Interviewer: The target is a copper-binding protein from Sphingosinicella humi, with this sequence: MRNLLALPLLLLAPAQPDWSQAQTLTVNLSNYDFDPERLQLQSGRPYRLHLVNTSSDGHNFAAPNFFRAATIAPGDRERVKKGKVEVHAGETADIRLVAPAAGEYKLHCSHFMHGPMGMKGKIVVQ

The starting binder is this nanobody: QVQLVESGGGLVQVGGSLRLSCVVSGSVSGIILVGWYRQAPGKRREMVADIFSDGRLDYAGSVKGRFTISRDNAKKTSYLQMNNVKPEDTGVYYCRLKGRSRYWGQGTQVTVSS

Predicted starting complex, target first:
Amino acid sequence: MRNLLALPLLLLAPAQPDWSQAQTLTVNLSNYDFDPERLQLQSGRPYRLHLVNTSSDGHNFAAPNFFRAATIAPGDRERVKKGKVEVHAGETADIRLVAPAAGEYKLHCSHFMHGPMGMKGKIVVQ
Amino acid sequence: QVQLVESGGGLVQVGGSLRLSCVVSGSVSGIILVGWYRQAPGKRREMVADIFSDGRLDYAGSVKGRFTISRDNAKKTSYLQMNNVKPEDTGVYYCRLKGRSRYWGQGTQVTVSS
Repeated sequence: MRNLLALPLLLLAPAQPDWSQAQTLTVNLSNYDFDPERLQLQSGRPYRLHLVNTSSDGHNFAAPNFFRAATIAPGDRERVKKGKVEVHAGETADIRLVAPAAGEYKLHCSHFMHGPMGMKGKIVVQ
Repeated sequence: QVQLVESGGGLVQVGGSLRLSCVVSGSVSGIILVGWYRQAPGKRREMVADIFSDGRLDYAGSVKGRFTISRDNAKKTSYLQMNNVKPEDTGVYYCRLKGRSRYWGQGTQVTVSS
């Protein structure tokens, strides 16, 4: 009788994005403005979205379709609420994410009247 | 054709003063605000000051009490008075006009030296 040694199945954890490779994308939120107004990302790449509000008003980065389609780092998920990131007066916020499938994603500030007054942009994933 | 032209930049000593000007040429309707942004070397462009069409003012915390934004509507000009300048104020200063569209100037360099 020959004994077959059963090799244990080594279960490897899924690969995590290498956040040390994340490109920083800085977006300034100011009165009725995103700068840049048009963000350009490459699908499947890791990014650090660095949101800066130097104004004395609260603003947010509202992009519900973008955040729904992106893969958000687990430690940053709670900062994205209802498809938006709040950035209080004088504060910053960071969201690490992997860019979603190629496409155009709407960006606006959802604070009262900010969008209608032109606080809009777009996120272009290529 | 709307153009914004900044001037008044240059070399200024720490603790000194400088006044920047932004002249708007062309026709712009529906002006919401005129503002100043700056970009330090190797850094992102950031908001410095805004003056709204209704006269409300907003300043970045880093410049409050040192900088004053103002305007002269007859001259179609916005001003940024920079007092008690610091090394971190070094950068290219851009005028911005927000109406139906957004307009930027080409920038004026400010260099703060000790």

Designer: None of these binders has been made or tested, so structures and binding effects alike are predictions.

Interviewer: The first trial makes D50P, R56Y and Y59W in the binder, numbered sequentially along its chain. What do the original residues touch?

Designer: All three sit in CDR2. D50 hydrogen-bonds to target N31, R56 forms a salt bridge with target D57, and Y59 grazes target T54. Predicted binding is greatly reduced, and no reliable pose emerges. Removing two polar contacts could explain that, as could backbone strain from proline.

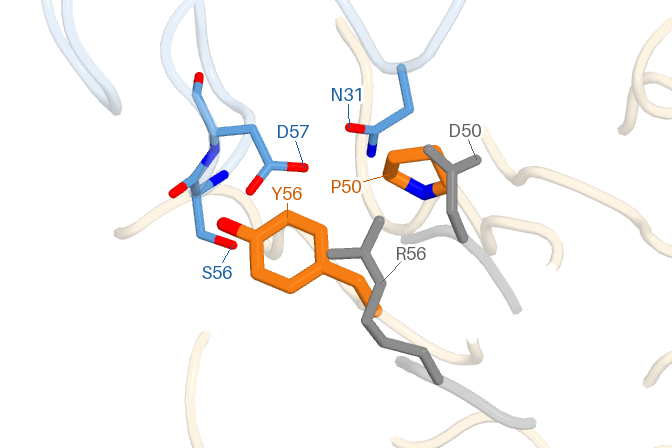
R56Y and D50P laid onto the earlier pose near target N31, S56 and D57, with old side chains gray, new ones orange and target residues blue. The close-ups each come from a single predicted structure, whose polar contacts are dashed; the description keeps to bonds found in a majority of the models.

Interviewer: Back on the starting design, what does R102K do in CDR3?

Designer: R102 forms salt bridges with target D33 and E37 and bonds to the backbone of target F34. Lysine is expected to enhance affinity, and this variant becomes the running best. It keeps both bridges and now bonds to the backbones of target Y32 and G118. Its compact charged tip may suit that space between acids and backbone carbonyls.

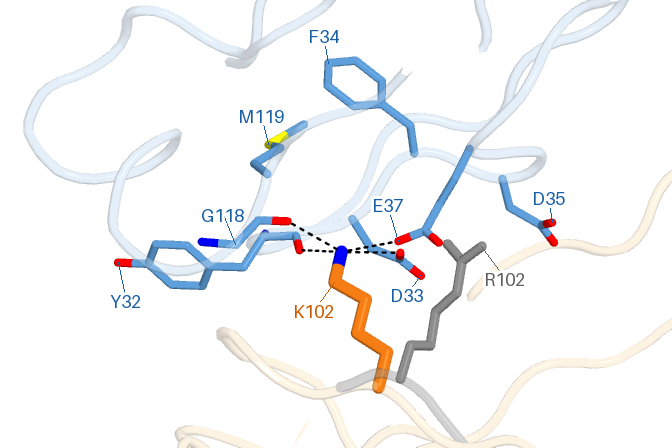
R102K among target Y32, D33, F34, E37 and G118.

Interviewer: How about adding S53G, K98L and G99S?

Designer: S53, in CDR2, has no lasting contact. In CDR3, K98 bonds to target S30 and the N31 backbone, while G99 brushes target M117 and G118. The set is computed to be strongly unfavorable. L98 rests against target Y32, but the lysine's bonds vanish and binder R96 loses its bridge to target D33. Those polar losses may outweigh the new packing.

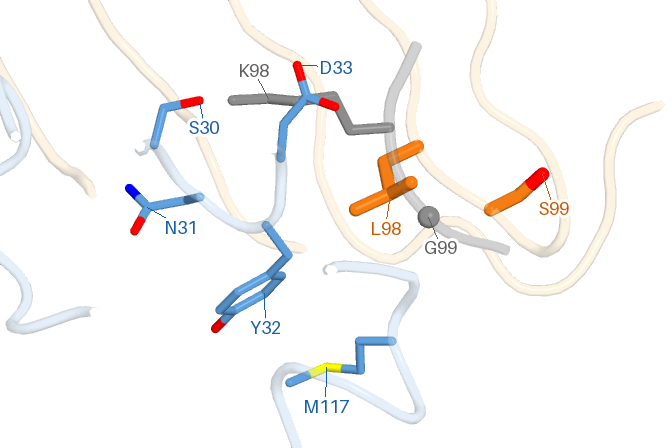
K98L and G99S with target S30, N31, Y32, D33 and M117.

Interviewer: And Y59T with G99M?

Designer: Both old residues are peripheral, Y59 near target T54 and G99 near target M117 and G118. The pair underperforms badly in silico. Neither replacement gains a firm contact, while binder L33 leaves target Y32 and binder Y37 loses its bond to target D33, suggesting an indirect disturbance.

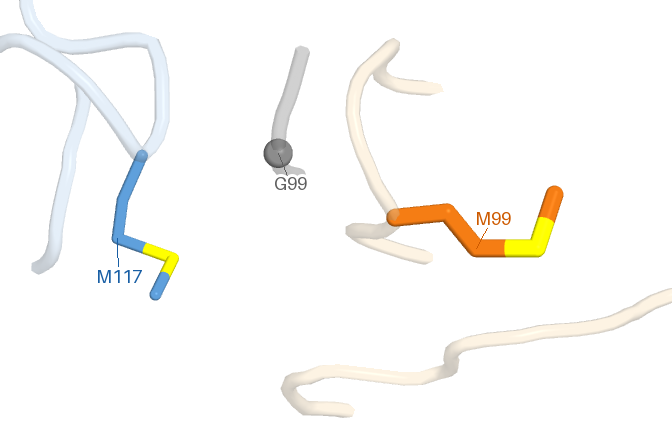
G99M beside target M117.

Interviewer: What happens with R96K, K98V and S101R, all in CDR3?

Designer: R96 pairs with target D33 and E37, K98 bonds to target S30 and N31, and S101 has no stable partner. Predicted binding is improved, so all three join the running best. K96 bonds to the target N31 backbone, V98 lies against target Y32, and R101 skims target M117. Binder framework residue R45 gains a bridge to target D33, perhaps offsetting those lost. No single mutation can take the credit.

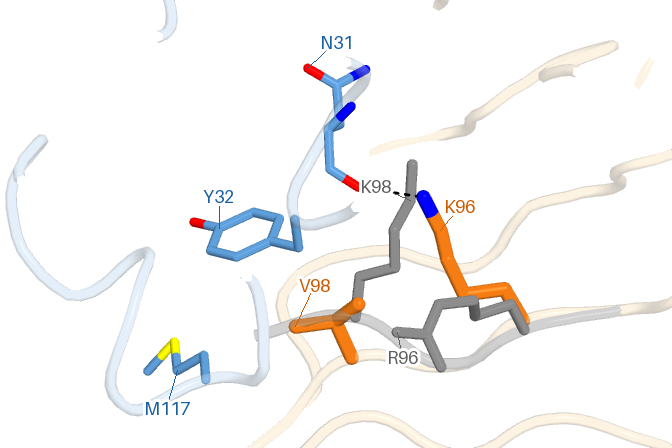
K98V and R96K near target N31, Y32 and M117, with the old binder laid onto the new pose.

Interviewer: What does the reversal K102R do in this background?

Designer: K102 bridges target D33 and E37 and bonds to the target backbone at Y32 and G118. Arginine is expected to reduce affinity sharply. It makes the same contacts, so they don't explain the gap, but lysine is now preferred in two backgrounds.

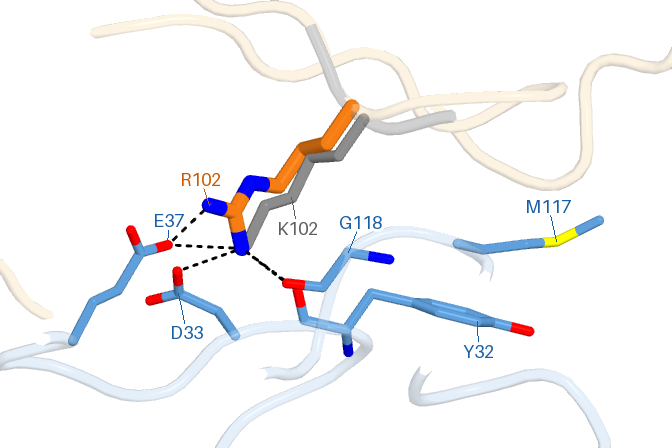
K102R with target Y32, D33, E37 and G118.

Interviewer: What about F52K, V98L and G99R together?

Designer: F52, in CDR2, sits against target N31, V98 against target Y32, and G99 just reaches target M117. This trial is computed to be very unfavorable. K52 gains a salt bridge to target D57, but L98 only grazes target Y32, and binder I32 loses its packing there. An added charge pair apparently cannot make up for a looser fit.

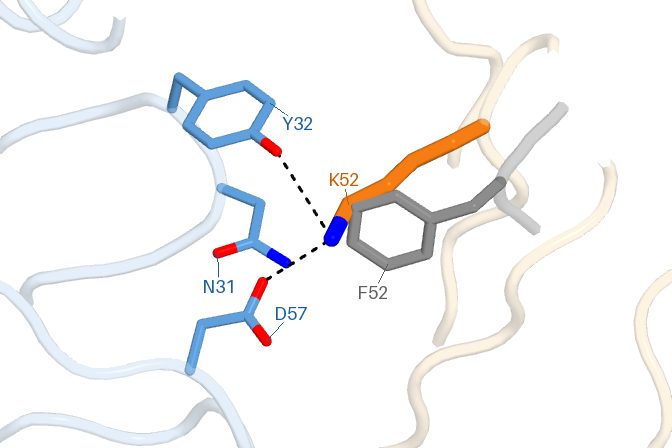
F52K near target N31, Y32 and D57.

Interviewer: Suppose the only mutation is K102Y.

Designer: That replaces the lysine linking target D33 and E37 with the nearby target backbone. Predicted binding is severely reduced, with no dependable pose. Tyrosine is bulky and neutral, probably a poor match for two carboxylates.

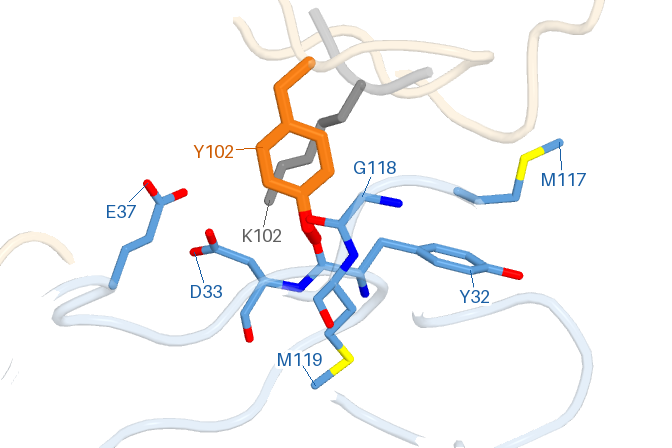
K102Y with target Y32, D33, E37 and G118.

Interviewer: And K102M?

Designer: The same salt bridges and backbone bonds are at stake. Methionine underperforms by a wide margin in silico, and the binder's placement is uncertain. It resembles lysine in shape but lacks the charged, hydrogen-bond-donating tip, which suggests that filling the space is not enough.

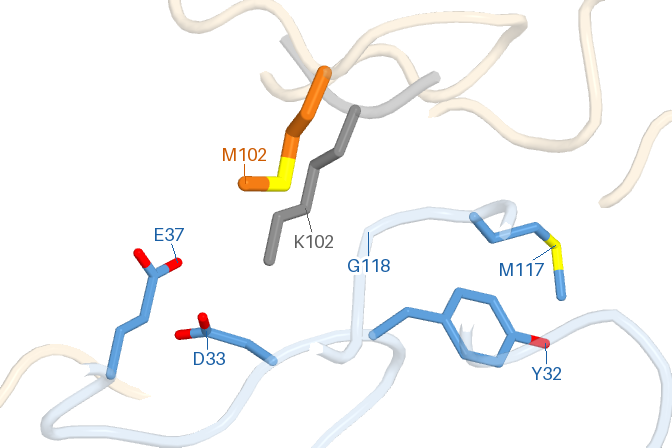
K102M with target Y32, D33, E37 and G118.

Interviewer: How does I32V with G99S fare?

Designer: Binder I32, in CDR1, leans on target Y32, and G99 lightly touches target M117. The pair outperforms the running best in silico and is carried forward. V32 contacts both target Y32 and M117, S99 stays marginal, and binder K102 gains a backbone-to-backbone bond with target M117. The loops may settle more snugly, though either mutation could be responsible.

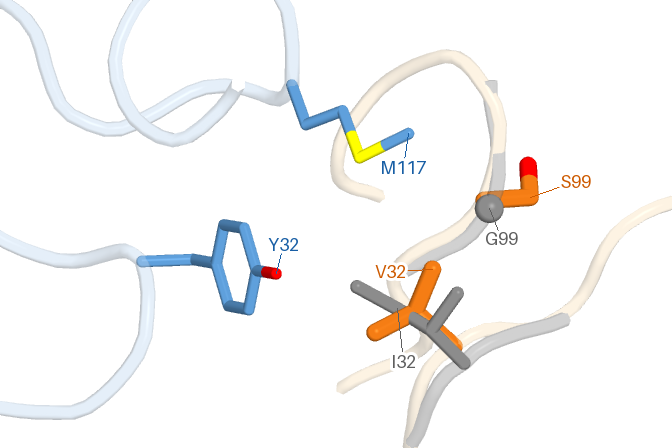
I32V and G99S beside target Y32 and M117.

Interviewer: What does D50S do alone?

Designer: D50 hydrogen-bonds to target N31. Serine is expected to reduce affinity substantially. It hardly reaches that asparagine, and binder K102 loses its backbone bond to target M117. Aspartate's longer reach and its ability to accept a bond from the amide probably both matter.

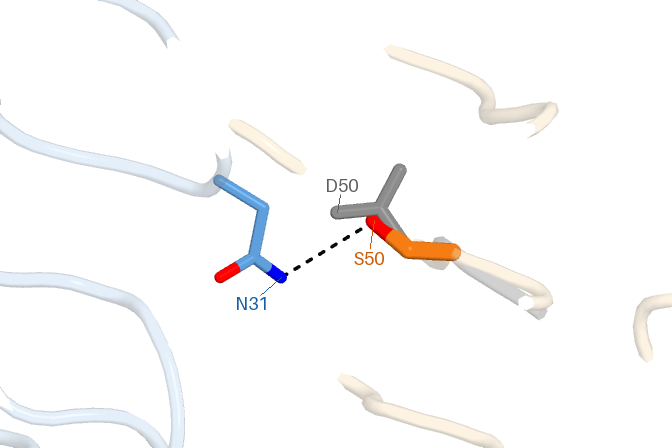
D50S beside target N31.

Interviewer: Take F52H, D58E and R101S.

Designer: F52 contacts target N31, and R101 brushes target M117. D58, in CDR2, bonds to target N31 and S56 and nestles against target S55 and S56. Predicted binding is reduced, though less steeply than in the preceding trial. E58 keeps the hydrogen bonds but loses packing on target S55, H52 only skims its target neighbors, and S101 stays marginal. Retaining the carboxylate may limit the damage.

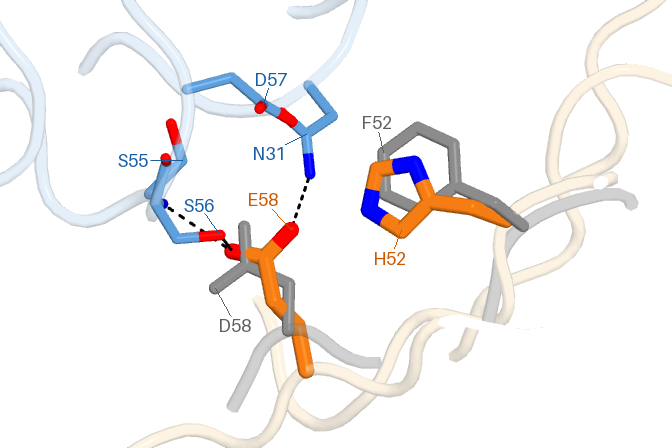
D58E and F52H with target N31, S55, S56 and D57.

Interviewer: What comes of V32G, F52T and D58T?

Designer: V32 lies against target Y32 and M117, F52 against target N31, and D58 bonds to target N31 and S56. The combination is computed to be highly unfavorable. G32 has no persistent contact, and both threonines touch the target only faintly. Shortening all three side chains likely strips away packing and hydrogen bonds at once.

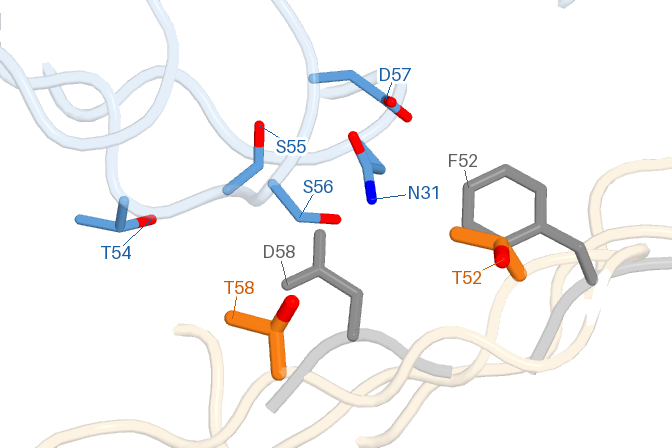
D58T and F52T with target N31 and T54 through D57.

Interviewer: And D58Y paired with V98G?

Designer: D58 holds target N31 and S56, while V98 meets target Y32. Predicted binding is drastically reduced, and no pose can be trusted. Losing a polar anchor and a nonpolar contact is a plausible cause, but this trial cannot separate them.

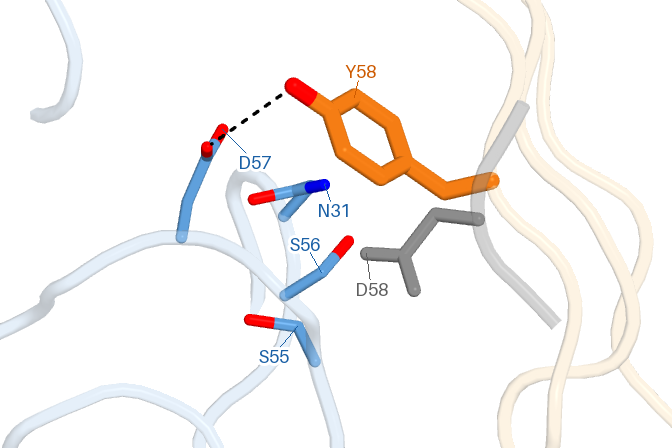
D58Y near target N31, S55, S56 and D57.

Interviewer: How about D50P, R100Y and R101K?

Designer: D50 bonds to target N31. Both CDR3 arginines graze target M117, and R100 also grazes target P116. The variant underperforms heavily in silico, without a well-defined pose. As in the first trial, proline removes the bonding side chain and may distort the backbone, although other mutations again accompany it.

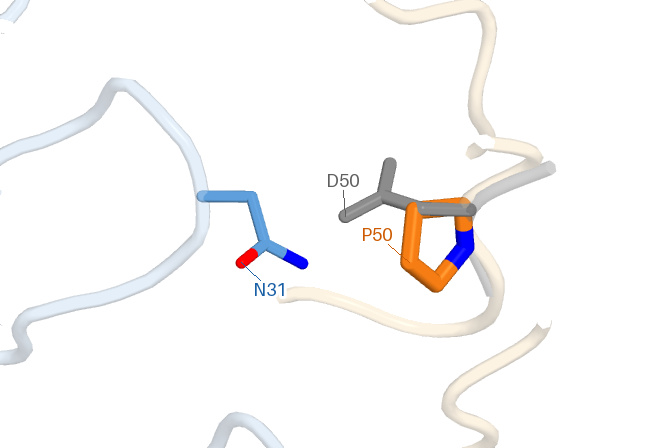
D50P near target N31, with the variant laid onto the earlier pose.

Interviewer: What do D50Y, F52G and R100V give?

Designer: D50 and F52 both engage target N31, while R100 skims target P116 and M117. These mutations are expected to reduce affinity greatly. Y50 presses against target N31 and Y32 and bonds to the latter, but G52 and V100 touch little or nothing. The pose shifts and binder V32 loses its packing, so the new ring may be accommodated at the expense of existing contacts.

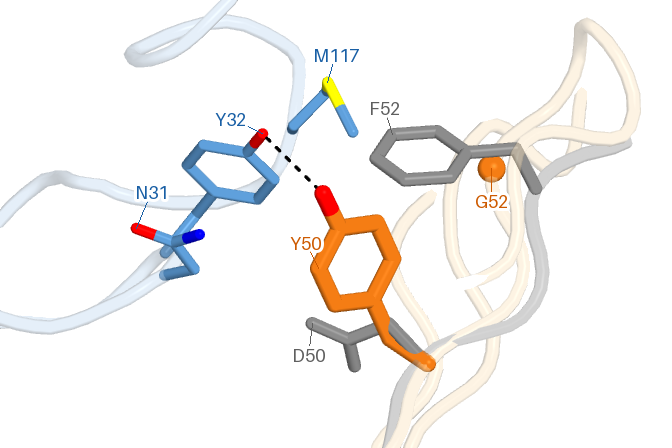
D50Y and F52G near target N31, Y32 and M117, with the old binder laid onto the new pose.

Interviewer: What about D58Y by itself?

Designer: D58 bonds to target N31 and to both the side chain and backbone of target S56, though it lies near the like charge of target D57. The mutation is computed to be strongly unfavorable. Y58 rests on target S55 and S56 and bonds to the target T54 backbone, but the original bonds are gone. That network seems to be worth more than relief from repulsion.

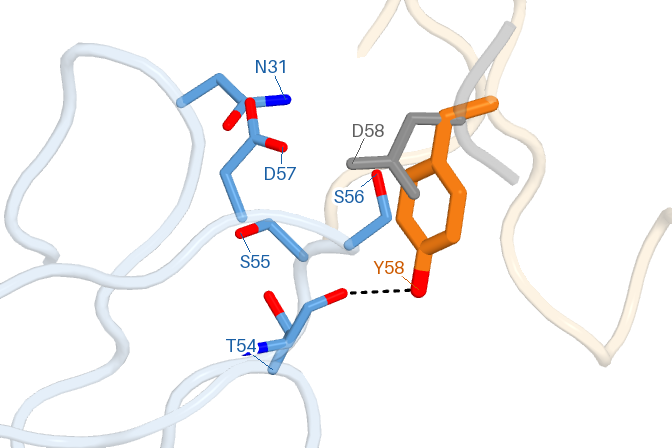
D58Y with target N31 and T54 through D57.

Interviewer: And F52P with D58N?

Designer: F52 leans on target N31, and D58 bonds to target N31 and S56. Predicted binding is much reduced. P52 has no steady partner, and N58 touches target S56 without those hydrogen bonds. Asparagine is about the size of aspartate, which points to a need for the carboxylate, though proline could also be reshaping the loop.

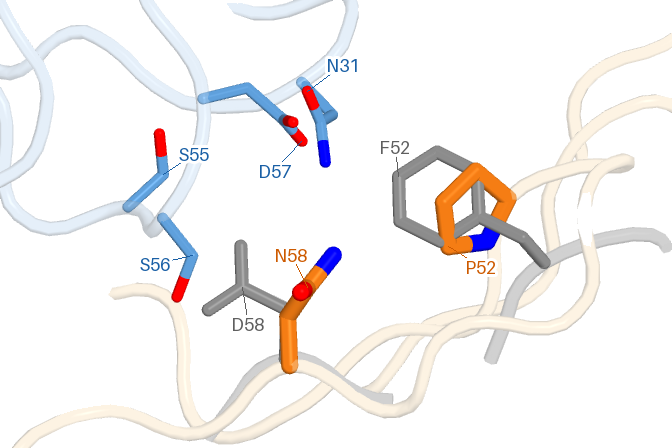
D58N and F52P with target N31, S55, S56 and D57.

Interviewer: How does D50S behave alongside R101T?

Designer: D50 has its bond to target N31, and R101 a glancing contact with target M117. The pair underperforms severely in silico. Neither new residue holds a contact, the pose moves, and binder Y37 loses its bond to target S30. Since D50S is also unfavorable alone, it is the likelier cause.

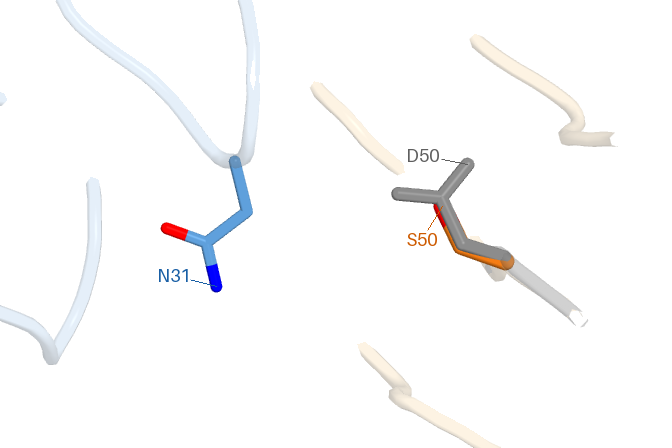
D50S near target N31, with the old binder laid onto the new pose.

Interviewer: Which design is best overall?

Designer: The one carrying I32V, R96K, K98V, G99S, S101R and R102K. Its predicted binding is greatly improved over the start, and its interface is modelled with confidence. Its sequence is: QVQLVESGGGLVQVGGSLRLSCVVSGSVSGIVLVGWYRQAPGKRREMVADIFSDGRLDYAGSVKGRFTISRDNAKKTSYLQMNNVKPEDTGVYYCKLVSRRKYWGQGTQVTVSS

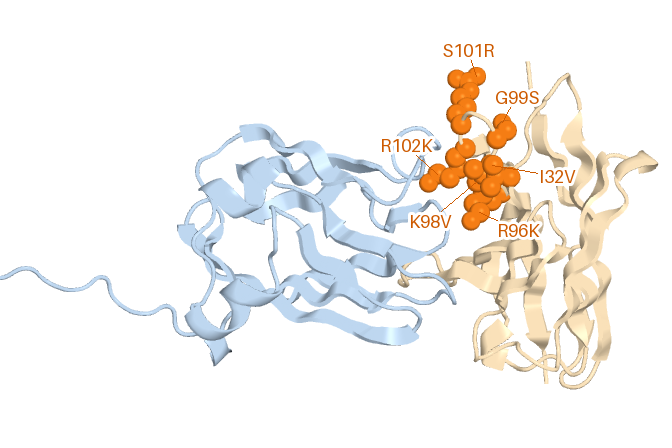
The final complex, with the target pale blue, the binder pale orange and side chains that differ from the start as orange spheres.

Interviewer: So what does this target want from a binder?

Designer: The predictions favor positive charge facing target D33, D35 and E37. At binder position 102, lysine beats arginine and both neutral replacements. The binder's framework also takes part: R44 and R45 form salt bridges in that acidic patch, while Y37 and M47 meet target S30, although no trial varies them.

Around target N31 and S56, the predictions favor aspartates at binder positions 50 and 58 as hydrogen-bond acceptors, with F52 packing alongside and R56 pairing with target D57. Against target Y32 and M117, they favor compact nonpolar side chains, here valines at binder positions 32 and 98, though that evidence comes from combined mutations.

They disfavor removing the charge at binder position 102 or replacing either aspartate. Combinations that put proline into CDR2 or cut packing residues down to glycine also fare poorly. In these predictions, a new salt bridge or aromatic contact does not help when it comes at the cost of the fit around target N31 and Y32.